The chemical problem at this site on the FaeA-like protein was to cover a nonpolar helical surface while accommodating the polar groups around it. Alanine, isoleucine, methionine and leucine side chains offered surface to bury, but beside them lay serines, a histidine, tyrosines and charged residues, which are costly to strip of water unless they gain a partner.

Target sequence: MSRCHQSTSTAAFVSIQSAMAHLERVVLKVLDEYPDGLTVDETCARAEYPRYSLQPRFTALKDRRVIRDTGLRRPNVSGRNAIVWRACHHDRREAQA

Starting minibinder, 93 residues: SREVHRMVRRAVRLASAGRYREAVRELRRFIERMEREGASPDAIIVLKFVLLYLLYKYGDPSSKEAAEELQKELGKGFTPEMLEAFFGPVAAQ

The predicted pose of the binder on its target:
Amino acid sequence: MSRCHQSTSTAAFVSIQSAMAHLERVVLKVLDEYPDGLTVDETCARAEYPRYSLQPRFTALKDRRVIRDTGLRRPNVSGRNAIVWRACHHDRREAQA
Amino acid sequence: SREVHRMVRRAVRLASAGRYREAVRELRRFIERMEREGASPDAIIVLKFVLLYLLYKYGDPSSKEAAEELQKELGKGFTPEMLEAFFGPVAAQ
Repeated sequence: MSRCHQSTSTAAFVSIQSAMAHLERVVLKVLDEYPDGLTVDETCARAEYPRYSLQPRFTALKDRRVIRDTGLRRPNVSGRNAIVWRACHHDRREAQA
Repeated sequence: SREVHRMVRRAVRLASAGRYREAVRELRRFIERMEREGASPDAIIVLKFVLLYLLYKYGDPSSKEAAEELQKELGKGFTPEMLEAFFGPVAAQ
């Protein structure tokens, strides 16, 4: 009676979600520490993760309204102006202060 | 997507059954196809995590350089222990 015939879709789903959740936590931990906001490149430098791994997380976090565009821009390594992102909970803290 | 989940399961199962070189070859081919087709970054990142897991867990000394290069591409925080936590359950199925 081997369990290898059962679907592994659930295990694979959980594994994939765990990996993505980890990357999101990396981004949020850094943004939490920098209330004024960071670009993707600045976030990556502080997290010590390459842009390839973290950049896609910003779209997901923005779509869920966990982070937002500050309206500020700062240059990336390439010299192009990049969005300065901020964790949304900092906005609420400041408004209440 | 269903296709990515199927590939993850297949690659891990092949490697755990002793067919490591086949698993890596199939997974690399699949990643290349996904990149060519413009698949989402999430899909490609996950597949590369699975590849790193296979290289660490099942690779021989000749795989070390490939594993280190992939680790550098993905980020320092993906230790063998974390990858085992993420993907070990798939191998157990």

All structures and effects on binding described here were computed, and none was measured.

In the starting model, the binder's third helix set Val46 and Phe49 against the target's patch of Ile16, Ala19, Met20 and Leu23. The same helix paired Asp42 with target Arg57 and laid Ile45 against target Tyr52 and Pro56. The binder's first and fifth helices followed the target helix running from Thr8 to His22, while its fourth helix and the next loop met the target's stretch from Glu48 to Ser53. Each mutant was made from, and compared with, the best design so far, called the parent.

Changing histidine 5 to aspartate and valine 46 to tryptophan was predicted to destabilize the complex greatly. His5, in the first helix, had rested on target Phe13 and Ile16, and Val46 on target Ile16 and Met20. The mutant could not be placed reliably. A charge beside nonpolar side chains and an oversized ring were both plausible causes.

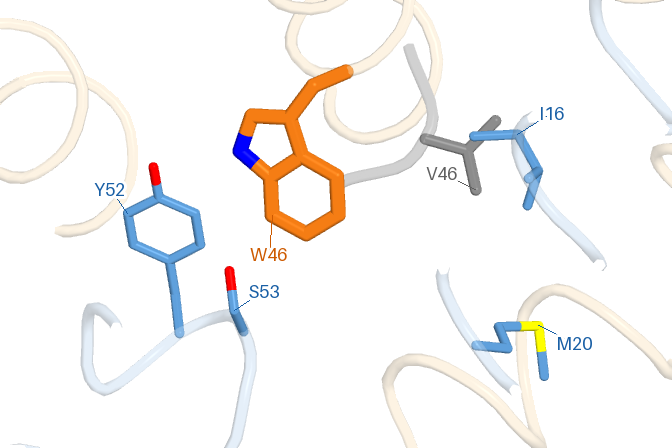
Valine 46 to tryptophan, with the old side chain in gray, the new one in orange, and target Ile16, Met20, Tyr52 and Ser53 in blue. Here and below, any dashes link polar atoms that lie close in one sampled model; the text follows the consensus of the predictions, so the two can differ.

Glycine 75 to phenylalanine with phenylalanine 87 to leucine was computed to be highly unfavorable. The loop glycine had grazed target Tyr49, Pro50 and Ser53, and Phe87, in the fifth helix, had covered target Ser15. No dependable structure emerged, but the loop may have lacked room for a ring.

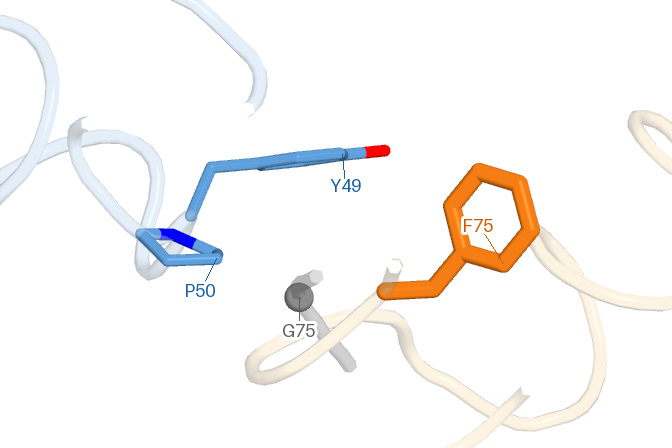
Glycine 75 to phenylalanine beside target Tyr49 and Pro50.

Arginine 13 to lysine, paired with glycine 75 to phenylalanine, was expected to hurt badly. Arg13, in the first helix, had made no consistent target contact, and the mutant's placement was uncertain. Since lysine kept the charge, suspicion fell on the phenylalanine shared with the previous mutant, although it was never tested alone.

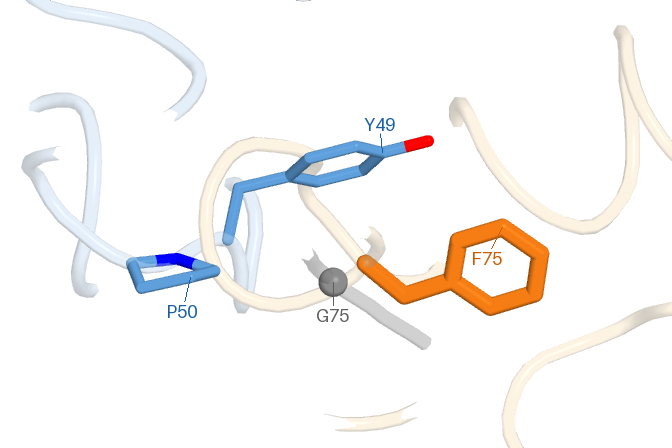
Glycine 75 to phenylalanine, overlaid on the parent's pose, near target Tyr49 and Pro50.

A mutant combining aspartate 42 to glutamate, lysine 48 to leucine and phenylalanine 78 to leucine was predicted to be strongly destabilizing. It altered the salt bridge partner of target Arg57, the amine hydrogen-bonded to target Tyr52, and a loop ring lying on target His22, Leu23 and Tyr49. Without a trustworthy model, these effects could not be separated.

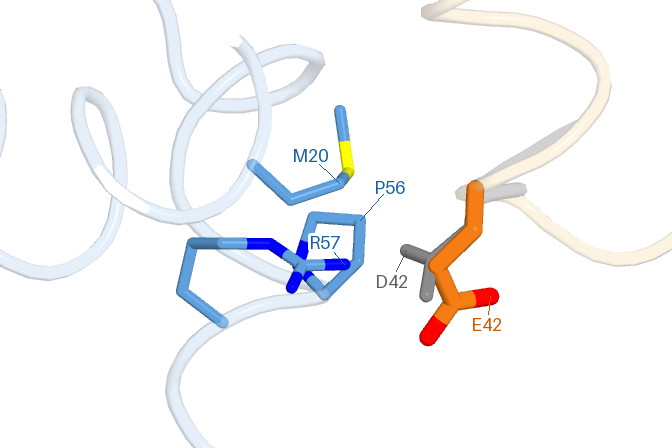
Aspartate 42 to glutamate, overlaid on the parent's pose, with target Met20, Pro56 and Arg57.

In the fourth helix, glutamate 73 to alanine and leucine 74 to lysine were together computed to be very unfavorable. Glu73 had only brushed the target, whereas Leu74 had leaned on target Tyr52 and made a backbone hydrogen bond to target Ser53. Charging that nonpolar position may have been costly, though no clear binding mode was found.

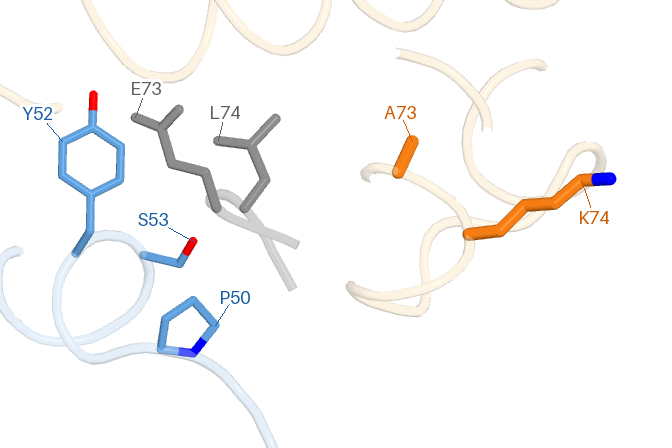
Leucine 74 to lysine and glutamate 73 to alanine, superimposed on the parent's pose, with target Pro50, Tyr52 and Ser53.

Histidine 5 to glutamine, aspartate 42 to histidine and phenylalanine 86 to isoleucine were expected to hurt severely. The mutant, whose position remained unresolved, lacked the ring on target Phe13 and Ile16, the charge facing target Arg57, and the fifth-helix ring over target Ser18, Ala19 and His22. Any of these losses could have mattered.

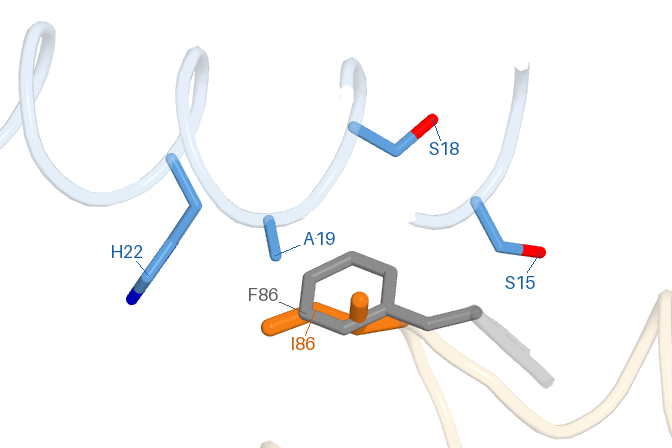
Phenylalanine 86 to isoleucine among target Ser15, Ser18, Ala19 and His22.

Mutating lysine 48 to aspartate and glutamate 73 to isoleucine was predicted to destabilize the complex. Lys48 had both lain against target Tyr52 and hydrogen-bonded to it, while Glu73 sat at the fringe. A short aspartate probably could not match that reach, but the mutant's model was too uncertain to show it.

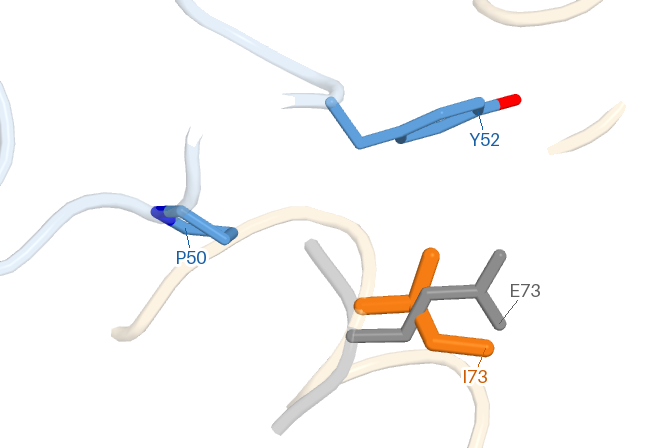
Glutamate 73 to isoleucine near target Pro50 and Tyr52.

The combination of valine 46 to tyrosine, glutamate 73 to tryptophan and phenylalanine 87 to leucine was computed to be strongly unfavorable. No convincing arrangement was found. As with tryptophan earlier, a large ring replaced the valine facing target Ile16 and Met20, which suggested crowding, though the leucine opposite target Ser15 had also appeared in an earlier losing mutant.

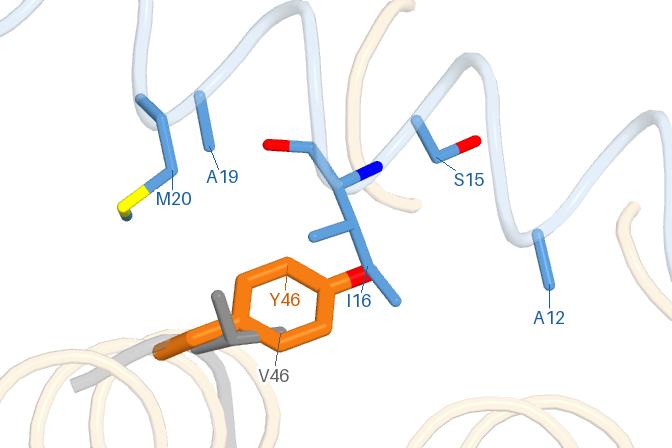
Valine 46 to tyrosine, laid onto the parent's pose, with target Ile16, Ala19 and Met20.

Phenylalanine 78 to methionine with valine 90 to isoleucine was expected to help, and this mutant became the parent. In the fifth helix, Val90 had reached only target Ala11, whereas the larger isoleucine also covered Ala12 and Ser15, small residues that leave room for a partner. Met78 kept target His22 but gave up Leu23 and Tyr49 in this model. Binder Lys76 gained a backbone-to-backbone hydrogen bond with target Glu48, while the third helix lost packing on target Tyr52 and Pro56. Wider coverage by Ile90 was a plausible benefit, but neither mutation was isolated.

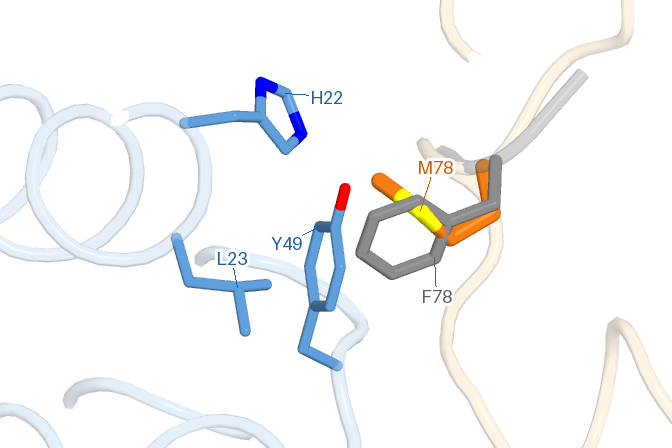
Phenylalanine 78 to methionine beside target His22, Leu23 and Tyr49.

Phenylalanine 49 to leucine, methionine 82 to serine and phenylalanine 86 to histidine were predicted to stabilize the complex greatly, and all were carried forward. His86 preserved the old ring's packing on target Ser18, Ala19 and His22 and the backbone hydrogen bond to target Ser15, and it added hydrogen bonds to Ser18 and His22. A flat ring with nitrogens able to donate and accept seemed well matched to this partly polar patch. Leu49 and Ser82 made only glancing contact, where their predecessors had pressed on target Ala19 and Leu23 and on target His22, respectively. The third helix regained its packing on target Tyr52 and Pro56, and binder Lys76 lost its new backbone bond. The smaller side chains may have let the binder settle, so histidine could not take sole credit.

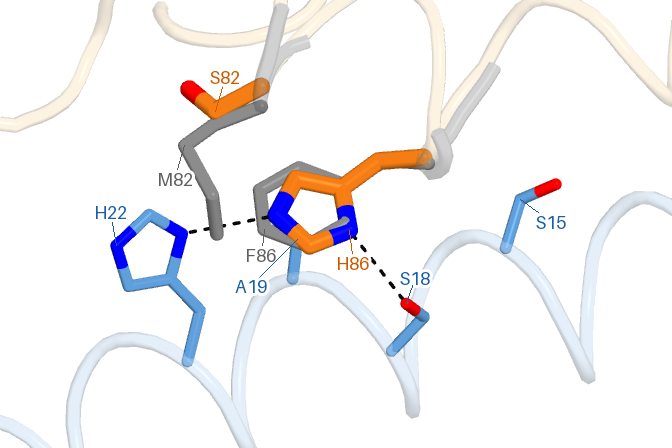
Phenylalanine 86 to histidine and methionine 82 to serine, with target Ser15, Ser18, Ala19 and His22.

On this new parent, histidine 5 to tyrosine with aspartate 42 to tyrosine was expected to hurt a great deal. Tyrosine could not reproduce the salt bridge to target Arg57, and position 5 brought extra bulk against target Phe13 and Ile16. Either might explain why the binder found no reliable placement.

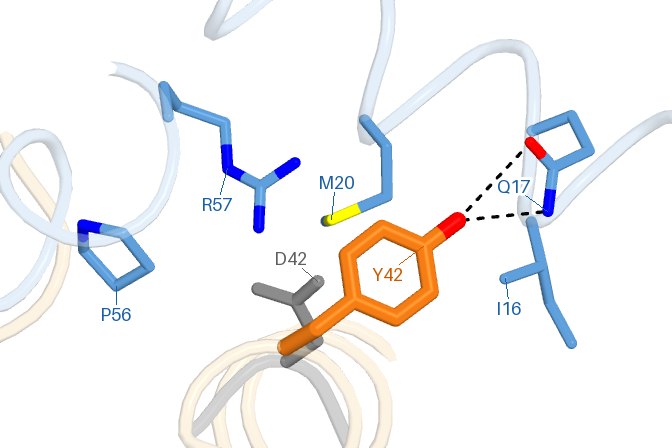
Aspartate 42 to tyrosine near target Met20, Pro56 and Arg57.

Isoleucine 44 to valine, glycine 75 to proline and histidine 86 to glutamate were computed to be highly unfavorable. Ile44, in the third helix, had merely skimmed target Tyr52. Proline could have distorted the loop, and glutamate removed the ring engaging target Ser18 and His22, but the resulting geometry was uncertain.

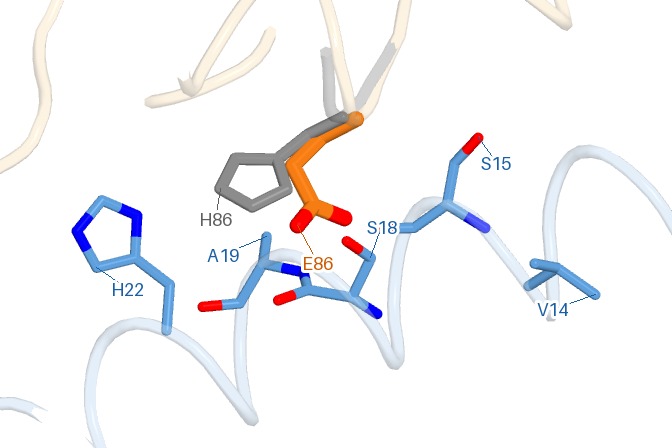
Histidine 86 to glutamate, overlaid on the parent's pose, with target Ser15, Ser18, Ala19 and His22.

For isoleucine 45 to phenylalanine, serine 82 to valine and phenylalanine 87 to methionine, the prediction was a large destabilization. Phe45 reached target Met20 and Leu23 but left Pro56, Val82 met target His22, and Met87 stayed on target Ser15. Meanwhile, binder His5, Pro41 and Val46 lost their packing on target Ile16, Pro56 and Met20, respectively. The added bulk may have made new contacts by displacing better ones.

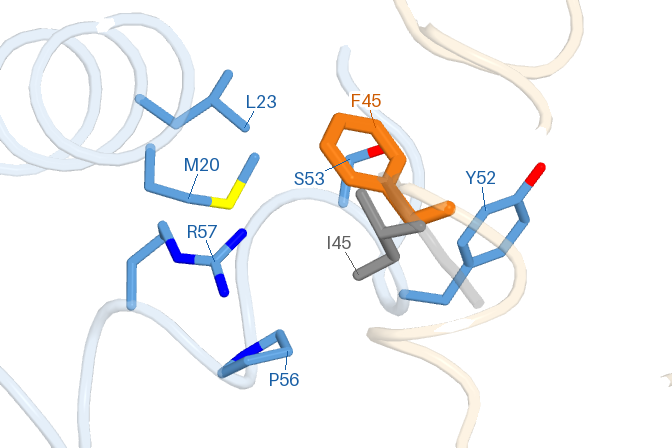
Isoleucine 45 to phenylalanine among target Met20, Leu23, Tyr52, Ser53 and Pro56.

Lysine 48 to methionine with glutamine 93 to threonine was computed to be roughly neutral, and the parent was retained. Methionine lay against target Tyr52 as lysine had, and the terminal threonine kept the contact with target Ala11. Binder Arg13 gained a hydrogen bond to target Thr8, while binder Glu73 slipped off Tyr52. In this parent, a long chain at position 48 seemed to matter more than its charge.

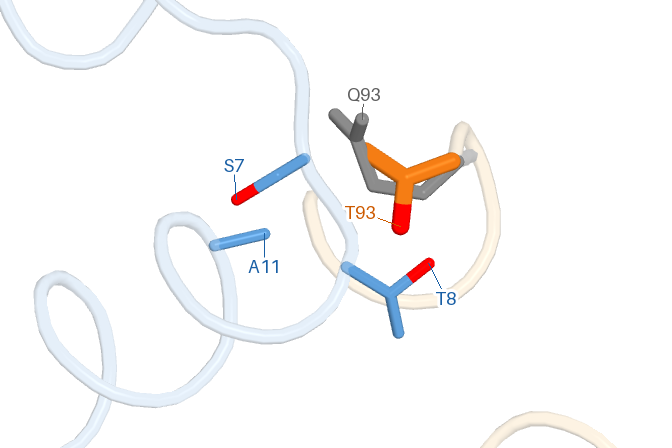
Glutamine 93 to threonine near target Ser7, Thr8 and Ala11.

Introducing isoleucine 45 to tryptophan, histidine 86 to phenylalanine and isoleucine 90 to serine was expected to hurt substantially. Trp45 spread onto target Ala19, Met20 and Leu23 and hydrogen-bonded to target Ser53, but both it and binder Pro41 left target Pro56. Phe86 lacked the hydrogen bonds to target Ser18 and His22, and Ser90 made no lasting contact. The larger footprint at position 45 apparently did not repay these losses.

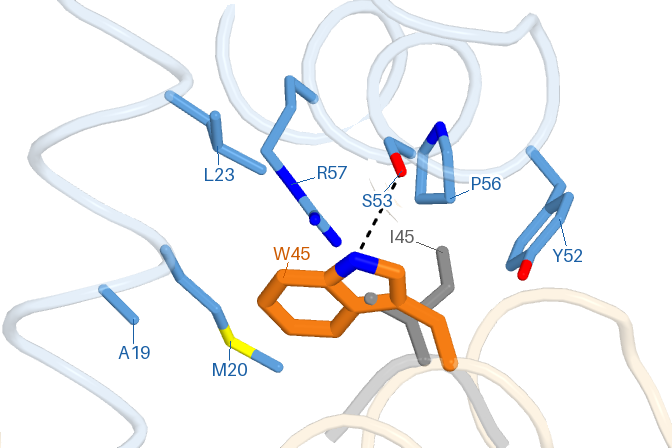
Isoleucine 45 to tryptophan among target Ala19, Met20, Leu23, Tyr52, Ser53 and Pro56.

Glycine 75 to lysine and phenylalanine 87 to tryptophan were predicted to destabilize the complex severely. Both added volume, one beside target Tyr49 and Pro50 and the other against target Ser15. Crowding was a reasonable guess, with no credible model to confirm it.

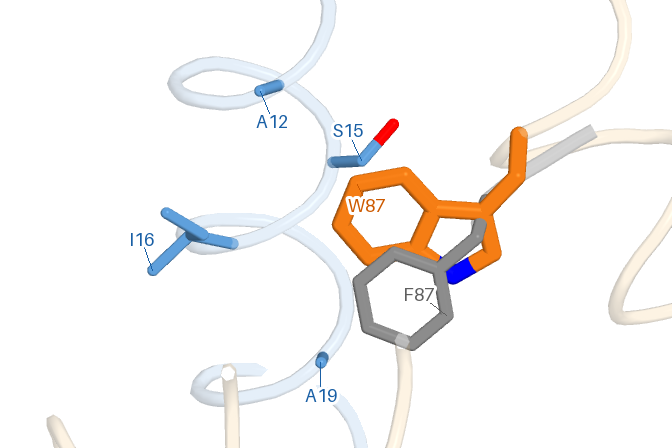
Phenylalanine 87 to tryptophan beside target Ala12, Ser15, Ile16 and Ala19.

The pairing of lysine 48 to tyrosine with leucine 74 to threonine was computed to be very unfavorable. Tyr48 hardly reached target Tyr52, and binder Glu73 also lost its packing there, although Thr74 kept the backbone hydrogen bond to target Ser53. These modest changes did not fully explain so large an effect. Threonine's poorer fit in helices may have contributed.

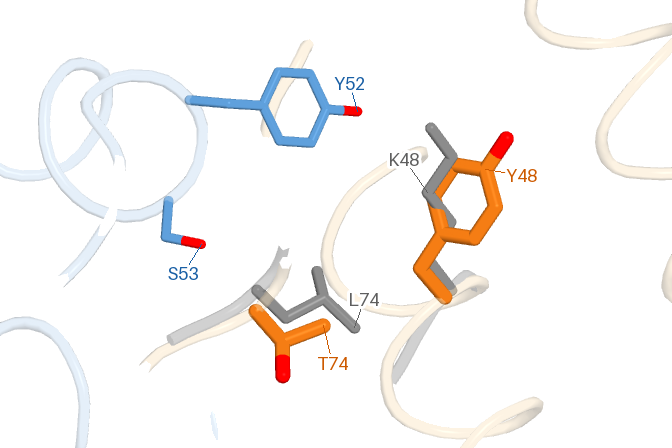
Leucine 74 to threonine and lysine 48 to tyrosine, with target Tyr52 and Ser53.

Histidine 5 to aspartate, isoleucine 45 to leucine and isoleucine 90 to leucine were expected to hurt badly. Asp5 lost target Phe13 and only brushed Ala12 and Ile16. Leu45 exchanged target Pro56 for Met20 and Leu23, as the aromatic replacements had, and Leu90 lost target Ser15. New packing by binder Arg9 on target Ala12 and binder Leu74 on target Tyr52 apparently did not compensate.

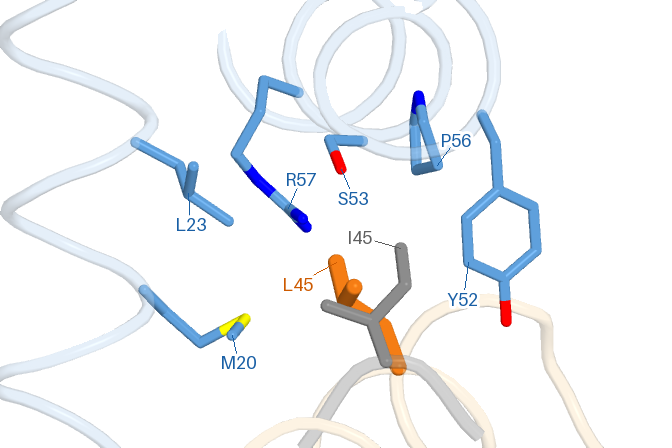
Isoleucine 45 to leucine among target Met20, Leu23, Tyr52, Ser53 and Pro56.

A mutant carrying aspartate 42 to glutamate, valine 46 to leucine and glycine 75 to glutamine was predicted to be strongly destabilizing. Its orientation on the target was unresolved. The acid facing target Arg57 and the nonpolar group facing target Ile16 and Met20 kept their character but grew longer, so size may have mattered, as may the loss of the loop glycine.

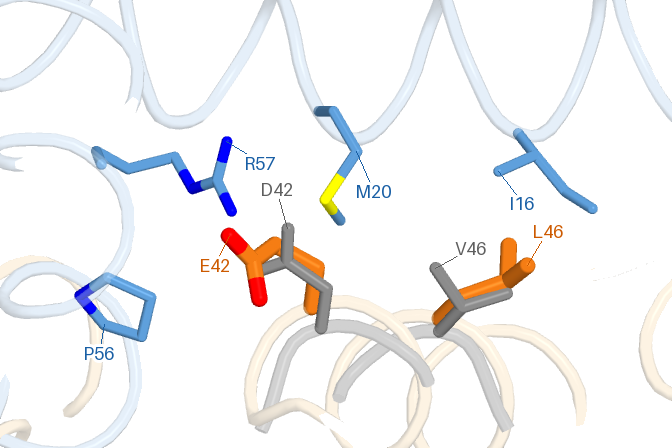
Aspartate 42 to glutamate and valine 46 to leucine, laid onto the parent's pose, with target Ile16, Met20, Pro56 and Arg57.

The best design overall carried phenylalanine 49 to leucine, phenylalanine 78 to methionine, methionine 82 to serine, phenylalanine 86 to histidine and valine 90 to isoleucine. Its binding was computed to be far more favorable than that of the starting design, and its interface was modelled with confidence.

Final sequence: SREVHRMVRRAVRLASAGRYREAVRELRRFIERMEREGASPDAIIVLKLVLLYLLYKYGDPSSKEAAEELQKELGKGMTPESLEAHFGPIAAQ

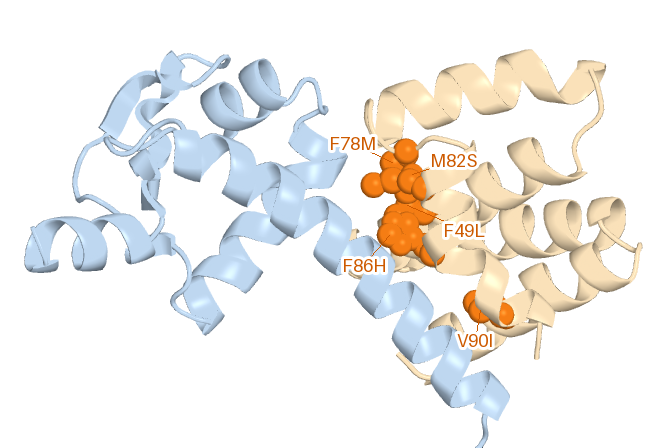
The whole final complex, with the target in pale blue, the binder in pale orange and the side chains that differ from the start as orange spheres.

Along the target's helix, the predictions favored a binder with a polar ring, histidine, at position 86 to pack and hydrogen-bond at target Ser18 and His22, and isoleucine at 90 to cover target Ala11, Ala12 and Ser15. The favored design also placed a flexible Met78 on target His22 and Leu23, Phe87 on target Ser15 and His5 on target Phe13 and Ile16, with smaller residues at 49 and 82. In the third helix, the predictions favored compact side chains: Asp42 for target Arg57, Ile45 for target Tyr52, Ser53 and Pro56, and Val46 for target Ile16 and Met20. Lysine or methionine at 48 suited target Tyr52, while binder Lys76 supplied a salt bridge to target Glu48.

The predictions disfavored mutants that enlarged binder positions 42 or 46, drew position 45 away from target Pro56, put an acid at 5 or 86, or replaced Leu74, Gly75 or Phe87. Because mutations always came in groups, each of these preferences remained an inference. Taken together, they favored close shape matching and partners for the target's polar groups over added hydrophobic bulk.